The surface of Rof that this binder covers is a mix of strands, loops and short helical pieces, with charged and polar side chains scattered among hydrophobic ones. Rof is a transcriptional antiterminator from Pseudomonadota, and the binder is an antibody Fv. Every structure and binding outcome here comes from computation, not experiment.

Target sequence: MINHRNESDYQPISCASYDQYEIAIMHRSRMHLVWDDGNVIYDQVVTPLNLRTADGQEFLVLRLDTGETREVRLDHIRRVATL

Starting Fv: VH: EVQLVQSGAEVKKPGASVKVSCKASGYTFVMDTMYWVRQAPGQGLEWIGEINTNTGRTNFNEKFKSRATLTVDTSTSTAYLELSSLRSEDTAVYYCARDFPFDYWGQGTLVTVSS VL: DIQMTQSPSSLSASVGDRVTITCKASQNINTKLAWFQQKPGKAPKGLIYSASSLASGVPSRFSGSGSGTDFTLTISSLQPEDFATYYCQQYRSIARTFGQGTKVEIK

Predicted complex (target, then binder):
């Protein structure tokens, strides 16, 4: 039986993609990340720090080259390439 | 190496629908977004919308939102644009393209809506 | 939506000329601007992304500059294969928009 979604518009990424983020976090592999916040598109080199789940949504926790920490919802990631 | 190969030209009557396919190969990235653009004869480029090929998440140009449907078949790595309620002004070449860094475009699909 | 305005709409130039095309955004887009080349009967081809980064395989005679609202594509020495229509595109926002195009013709 399929459970209904409780309100979230989050669309999960594939398991294979999730695993690739885990590998990048383990190695602190810098990446070129393109993402959006629902309006604005960002494209920066970032360092992945962790994955976090809240309220049925999954986030990449990352550090910008400025040192600032940011969280990006995984289904808002538009492209990623490791450096 | 990424390649985008689109379906062949279509001739449609006003009021019909068209479904254009875009088969992708050579994906090497964790996430990717594909967008659709059209170009009427002698005119510029117009963004229709986009789809995340991993999750199916879509965003549309408001002009097309009520008539356009974007889908992905992950088993065949094929994206689809369906445009309904066609009009003569929908006559254009339709392109699929990968988002950022914008290097890969399909060859284009001519859709002609004859009156 | 963010409006993109290109200048000029068309130009005539000779092989070897330096060509400059401008693109103006209706609001600040930082460096989120791409340039495309399109030859008749062909799909667009990406030239520049992030305002100034040359796409892979693009000849070094192409360059881009600018940030904020004012952007320039420059061809330092026009070649026969450069006669085409050029488009800018902003990708600051999800709702992408293109300039109307600049047609570069042989003089």

Numbering runs sequentially along each chain, not by an antibody scheme. Each round is compared with the parent sequence, the best design so far, and substitutions carry forward only if they improve on it.

Round 1: given light Tyr91Ser, the variant is expected to equal the parent sequence in binding. In CDR-L3, both the large ring and the small hydroxyl only graze target Ile41. Elsewhere, heavy Asp99 gains a backbone hydrogen bond to target Arg79, while heavy Phe100 loses its packing against target His32, Val34 and Asp43.

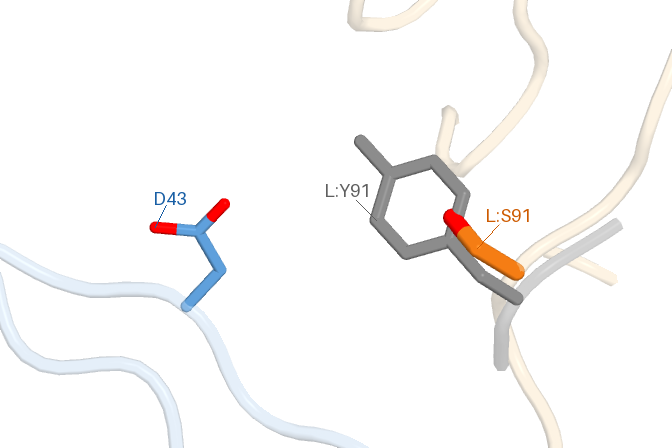
Light Tyr91Ser near target Asp43, with the old side chain gray, the new one orange and target residues blue. Here and below, any dashes link polar atoms that lie close in one sampled model; the text goes by what most predictions agree on, which may be fewer bonds.

Round 2: the light Tyr91Ile mutant should bind about as well as the parent. Isoleucine also makes only glancing contact with target Ile41, so hydrophobicity alone seems insufficient here. Light Ile94 picks up that residue, and heavy Met31 trades target Ile13 and Ile77 for Ser17, with no apparent net benefit.

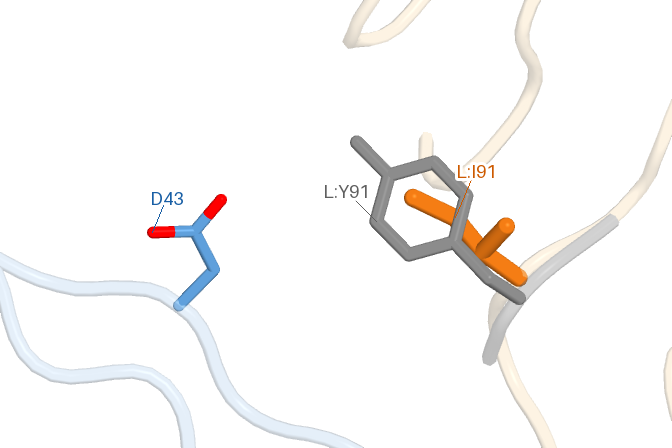
Light Tyr91Ile near target Asp43.

Round 3: with light Ser93Val, the modelled interface is likely better than the parent's. Serine in this CDR-L3 position only brushes target Asn39 and Ile41, whereas valine sits against Asn39. Its branched side chain probably fills space and may favor the extended shape in which the neighboring light residues pair with the target backbone. Light Val93 joins the parent sequence.

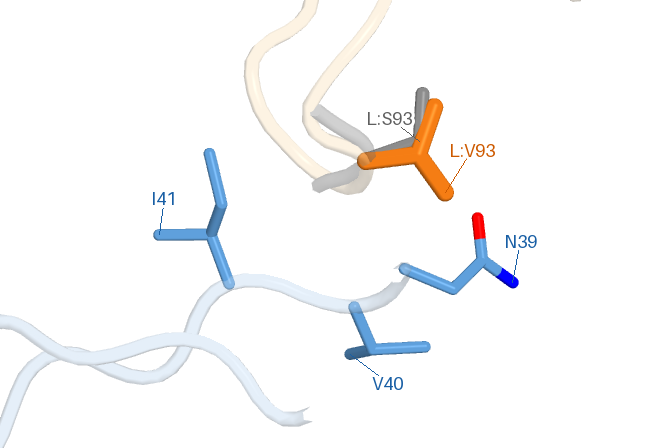
Light Ser93Val with target Asn39, Val40 and Ile41.

Round 4: after heavy Thr55Ser, the predicted affinity is about the same. Threonine in CDR-H2 rests against target Ile13 and Asp75, while serine, a methyl group smaller, contacts Gln11 instead. Heavy Phe29 also reaches target Ser17 and Gln20. The threonine stays.

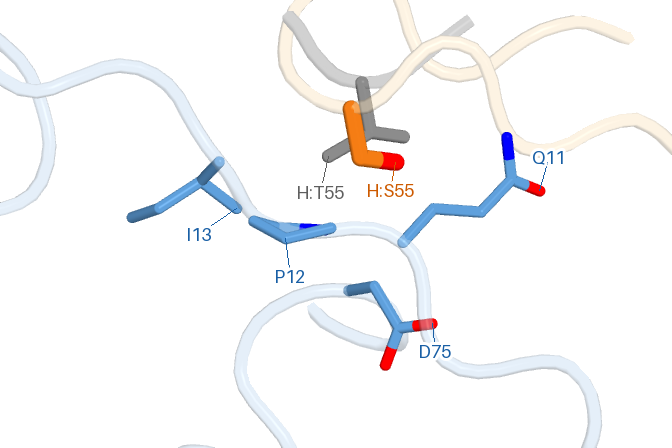
Heavy Thr55Ser with target Gln11, Pro12, Ile13 and Asp75.

Round 5: under heavy Asn54Asp, the computed affinity moves upward. Both CDR-H2 side chains lie against target Ile13 and hydrogen bond to the Ser14 backbone and the Ser14 and Ser17 side chains, so the contacts alone do not explain the gain. A charged carboxylate plausibly accepts those bonds more strongly than a neutral amide. Heavy Asp54 is carried forward.

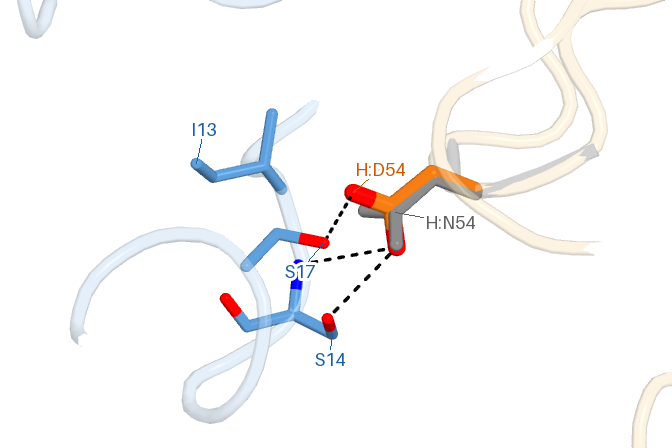
Heavy Asn54Asp with target Ile13, Ser14 and Ser17.

Round 6: given heavy Thr33Trp, the variant is expected to fall short of the parent in binding. This CDR-H1 threonine pairs backbone to backbone with target Arg78 and also bonds to that backbone through its hydroxyl. Tryptophan still leans on Arg78 but replaces this pairing with a bond to the target Ile77 backbone, which heavy Asn52 lets go. The indole is probably too bulky for such a close approach.

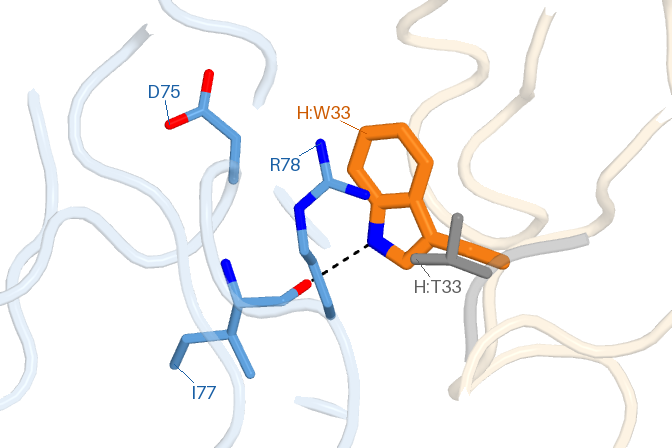
Heavy Thr33Trp with target Asp75, Ile77 and Arg78.

Round 7: the heavy Thr55Ser mutant, now built on the Asp54 parent, should bind essentially as that parent does. Serine keeps target Gln11 and adds a backbone hydrogen bond to it, but gives up Ile13 and Asp75. The exchange appears even, and threonine is retained.

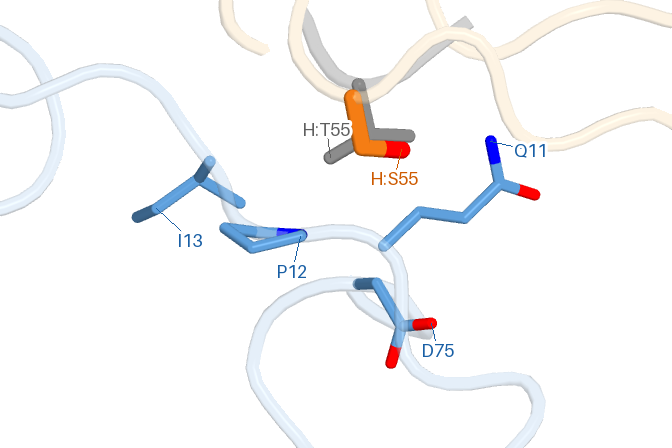
Heavy Thr55Ser with target Gln11, Pro12, Ile13 and Asp75.

Round 8: with heavy Asn52Gln/light Tyr91Leu, the predicted interface is likely better than the parent's. The longer amide preserves the CDR-H2 hydrogen bond to the target Ile77 backbone. Leucine settles against target Ile41, which tyrosine, serine and isoleucine only skim, and light Ile94 meets it too. Heavy Asp99 gains a backbone bond to target Arg79, while heavy Phe100 leaves target Val34 and Asp43. Better hydrophobic fit is a tempting explanation, but neither substitution is tested alone. Both enter the parent sequence.

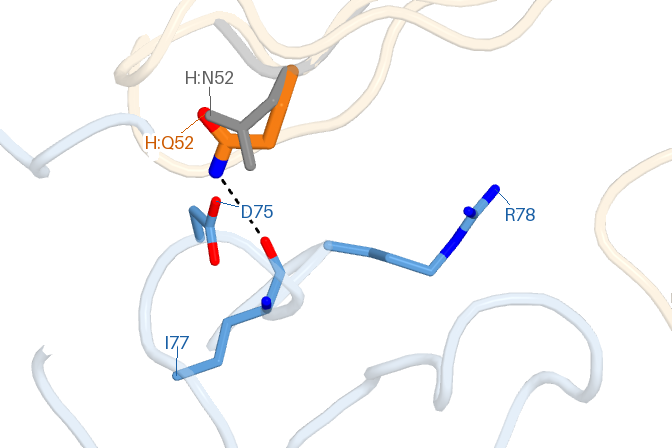
Heavy Asn52Gln with target Asp75, Ile77 and Arg78.

Round 9: after heavy Thr33Trp/light Lys32Leu, the computed affinity is much lower. Tryptophan again forfeits the backbone pairing with target Arg78. The Fv sits differently on the target, and heavy Asp32 loses its salt bridge to target Arg79. In CDR-L1, leucine is as marginal to target Ile41 and Asp43 as lysine is, and its own effect cannot be separated out.

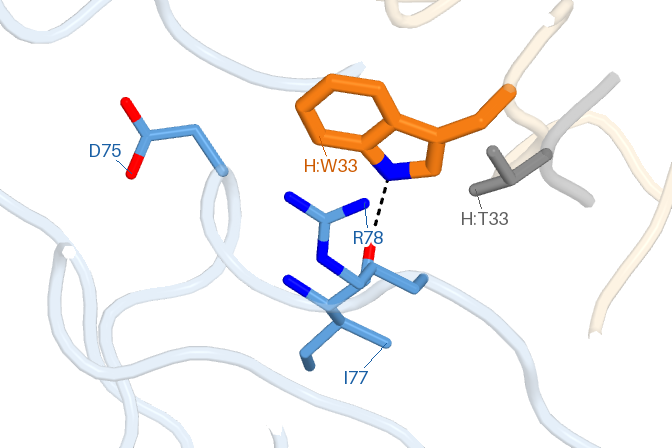
Heavy Thr33Trp with target Asp75, Ile77 and Arg78.

Round 10: under heavy Thr33Trp alone, the predicted affinity drops sharply. The pairing with target Arg78 disappears, along with the bonds from heavy Gln52 to target Ile77 and from heavy Thr55 to target Gln11. Tryptophan is therefore enough to produce a large modelled loss without the light chain change.

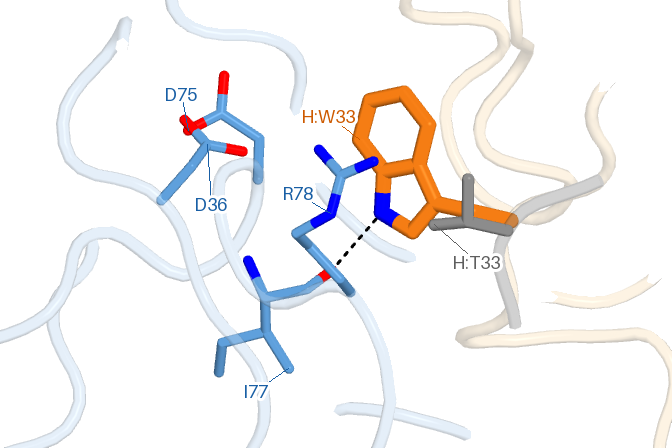
Heavy Thr33Trp with target Asp36, Asp75, Ile77 and Arg78.

Round 11: given heavy Arg57Glu, the variant is expected to fall far short of the parent in binding. This CDR-H2 arginine forms a salt bridge with target Asp36, bonds to the Asp75 backbone and lies against His76. With glutamate, the model finds no reliable placement for the Fv, so there are no new contacts to interpret. Repulsion from the acidic patch is a reasonable inference.

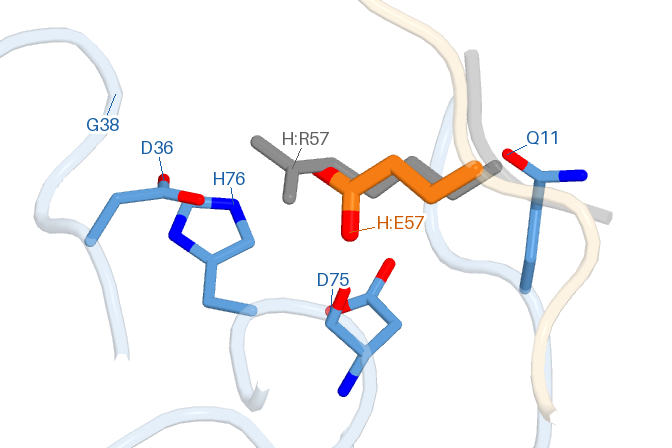
Heavy Arg57Glu, laid onto the earlier design's pose, with target Gln11, Asp36, Gly38, Asp75 and His76.

Round 12: the heavy Asp32Tyr/Gln52Asn mutant should bind far less avidly than the parent. The CDR-H1 salt bridge to target Arg79 and the CDR-H2 bond to target Ile77 both vanish, and neither new residue holds a consistent contact. The Fv moves, breaking the pairing of heavy Thr33 with target Arg78. Asparagine works at heavy 52 in earlier parents, which casts suspicion on the tyrosine without isolating it.

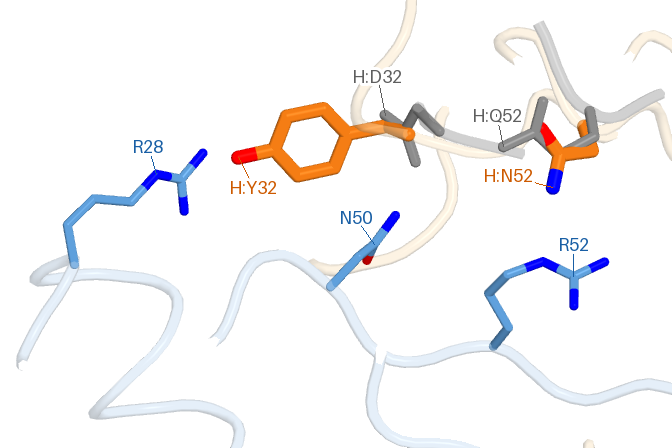
Heavy Asp32Tyr/Gln52Asn, with the old binder laid onto the new pose, and target Arg28, Asn50 and Arg52.

Round 13: with heavy Asp54Tyr, the modelled interface is likely far worse than the parent's. Aspartate nestles against target Ile13 and bonds to Ser14 and Ser17, whereas tyrosine makes no lasting contact. Taken with the asparagine result, this suggests a site that suits a compact hydrogen bond acceptor and cannot accommodate a ring.

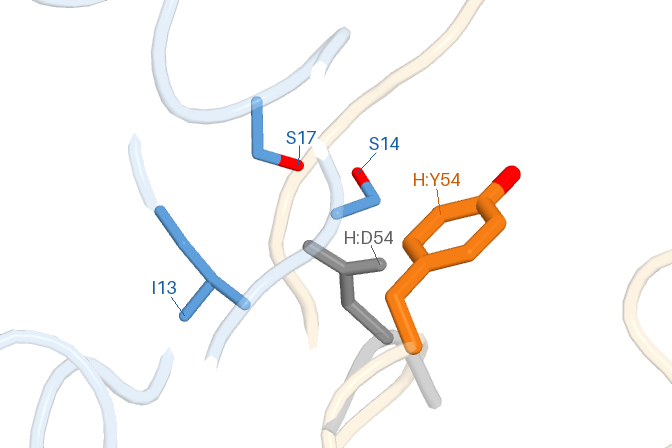
Heavy Asp54Tyr with target Ile13, Ser14 and Ser17.

Round 14: after heavy Asp32Tyr/Thr33Trp, the predicted affinity is much lower. Tyrosine lies against target Arg79 but cannot form the salt bridge, and tryptophan again loses the pairing with target Arg78. Heavy Arg57 also ends up near the like-charged target Arg73. Since tryptophan alone causes a large drop, the tyrosine's share remains unknown.

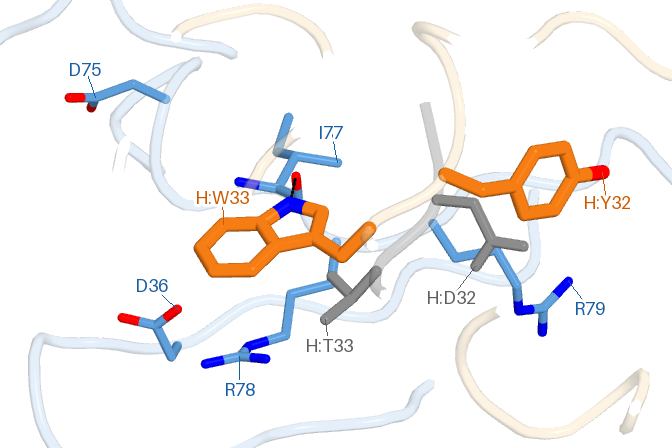
Heavy Asp32Tyr/Thr33Trp with target Asp36, Asp75, Ile77, Arg78 and Arg79.

Round 15: under heavy Phe102Leu, the computed affinity hardly moves. This CDR-H3 phenylalanine has no persistent target contact, and leucine only brushes target Arg79. The position seems peripheral to the interface, and the phenylalanine stays.

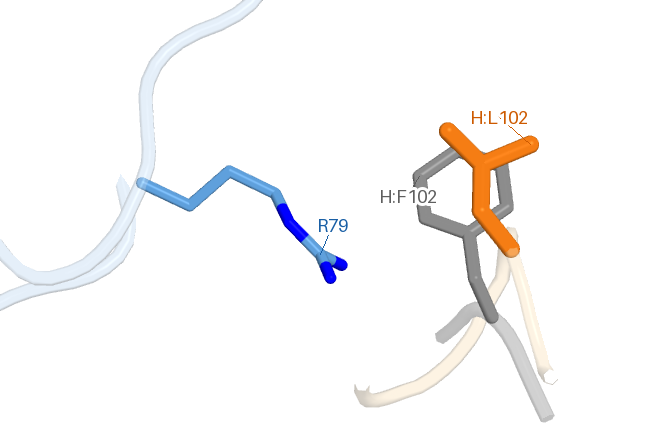
Heavy Phe102Leu with target Arg79.

Round 16: given light Lys32Arg, the variant is expected to match the parent in binding. Lysine scarcely reaches target Ile41 and Asp43, while arginine forms a salt bridge with Asp43. An exposed ion pair may only repay the cost of shedding water and ordering a long side chain. Lysine is kept.

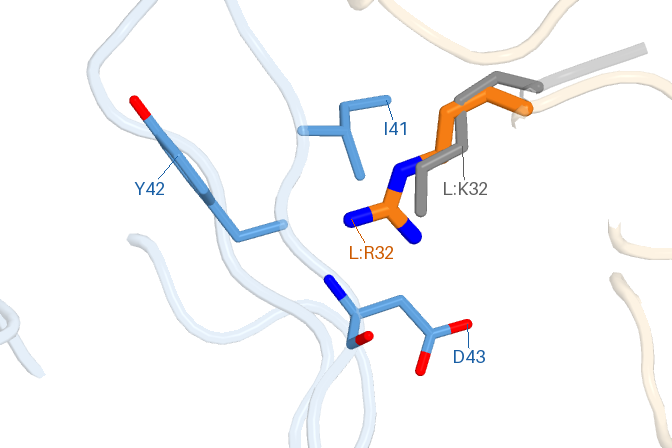
Light Lys32Arg with target Ile41, Tyr42 and Asp43.

Round 17: the light Val93Ser mutant should bind less avidly than the parent. Valine now lies against target Asn39 and Val40, and serine returns to merely grazing Asn39 and Ile41. Light Arg92 picks up target Val40, apparently without making up the difference. This reversal supports the value of valine in a second background, and valine stays.

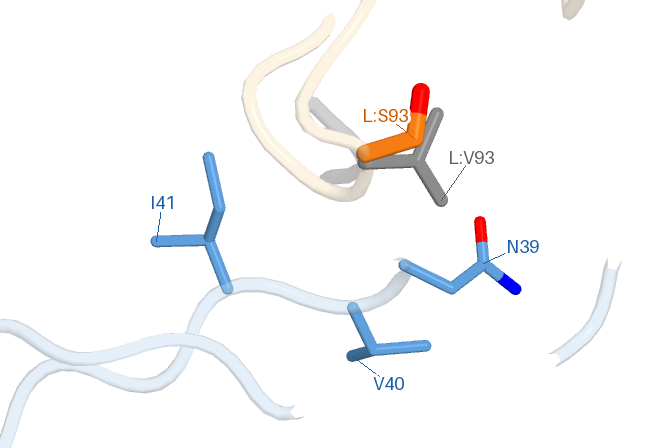
Light Val93Ser with target Asn39, Val40 and Ile41.

Round 18: with heavy Phe100Asn, the predicted interface is likely on a par with the parent's. This CDR-H3 phenylalanine engages target Arg79 through a backbone hydrogen bond, and asparagine makes only faint contact there. Heavy Asp32 adds packing against that arginine, perhaps compensating. The ring, whose packing is already gone in this parent, seems dispensable, though nothing is gained by replacing it.

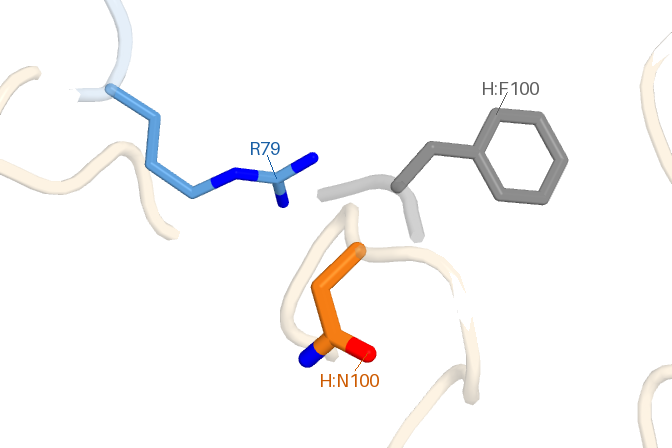
Heavy Phe100Asn with target Arg79.

The best design overall is the round 8 parent, carrying heavy Asn52Gln/Asn54Asp and light Tyr91Leu/Ser93Val. It is predicted to bind far better than the starting Fv, with a confidently modelled interface.

Final Fv: VH: EVQLVQSGAEVKKPGASVKVSCKASGYTFVMDTMYWVRQAPGQGLEWIGEIQTDTGRTNFNEKFKSRATLTVDTSTSTAYLELSSLRSEDTAVYYCARDFPFDYWGQGTLVTVSS VL: DIQMTQSPSSLSASVGDRVTITCKASQNINTKLAWFQQKPGKAPKGLIYSASSLASGVPSRFSGSGSGTDFTLTISSLQPEDFATYYCQQLRVIARTFGQGTKVEIK

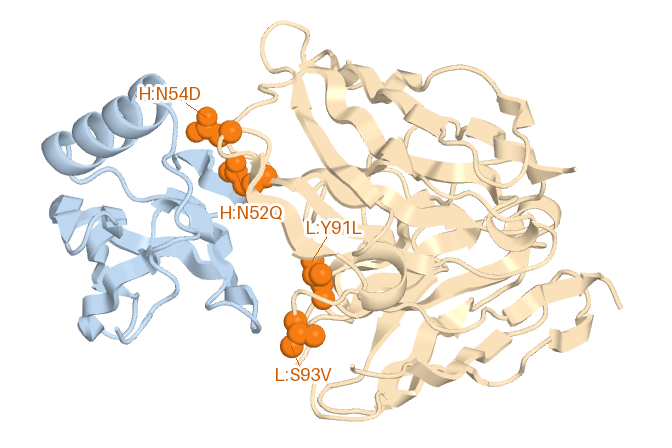
The final complex, with the target pale blue, the binder pale orange and side chains that differ from the start shown as orange spheres.

For this target, the predictions favor a binder that pairs closely with exposed backbone in two places. At target Ile77 to Arg79, that means a small threonine at heavy 33 and an amide at heavy 52, with heavy Asp32 and Glu50 offering acidic partners to target Arg79 and Arg78. At target Asn39 to Ile41, light Arg92 and Ile94 supply the backbone pairing, supported by aliphatic side chains: valine at light 93, isoleucine at 94 and possibly leucine at 91.

The predictions also favor a compact acceptor at heavy 54, preferably aspartate, for target Ser14 and Ser17, and arginine at heavy 57 facing target Asp36 and Asp75. They argue against tryptophan at heavy 33, tyrosine at heavy 54 and a negative charge at heavy 57, and less conclusively against tyrosine at heavy 32. Heavy 55, 100 and 102 tolerate the substitutions tried, and an extra salt bridge from light 32 brings no predicted benefit.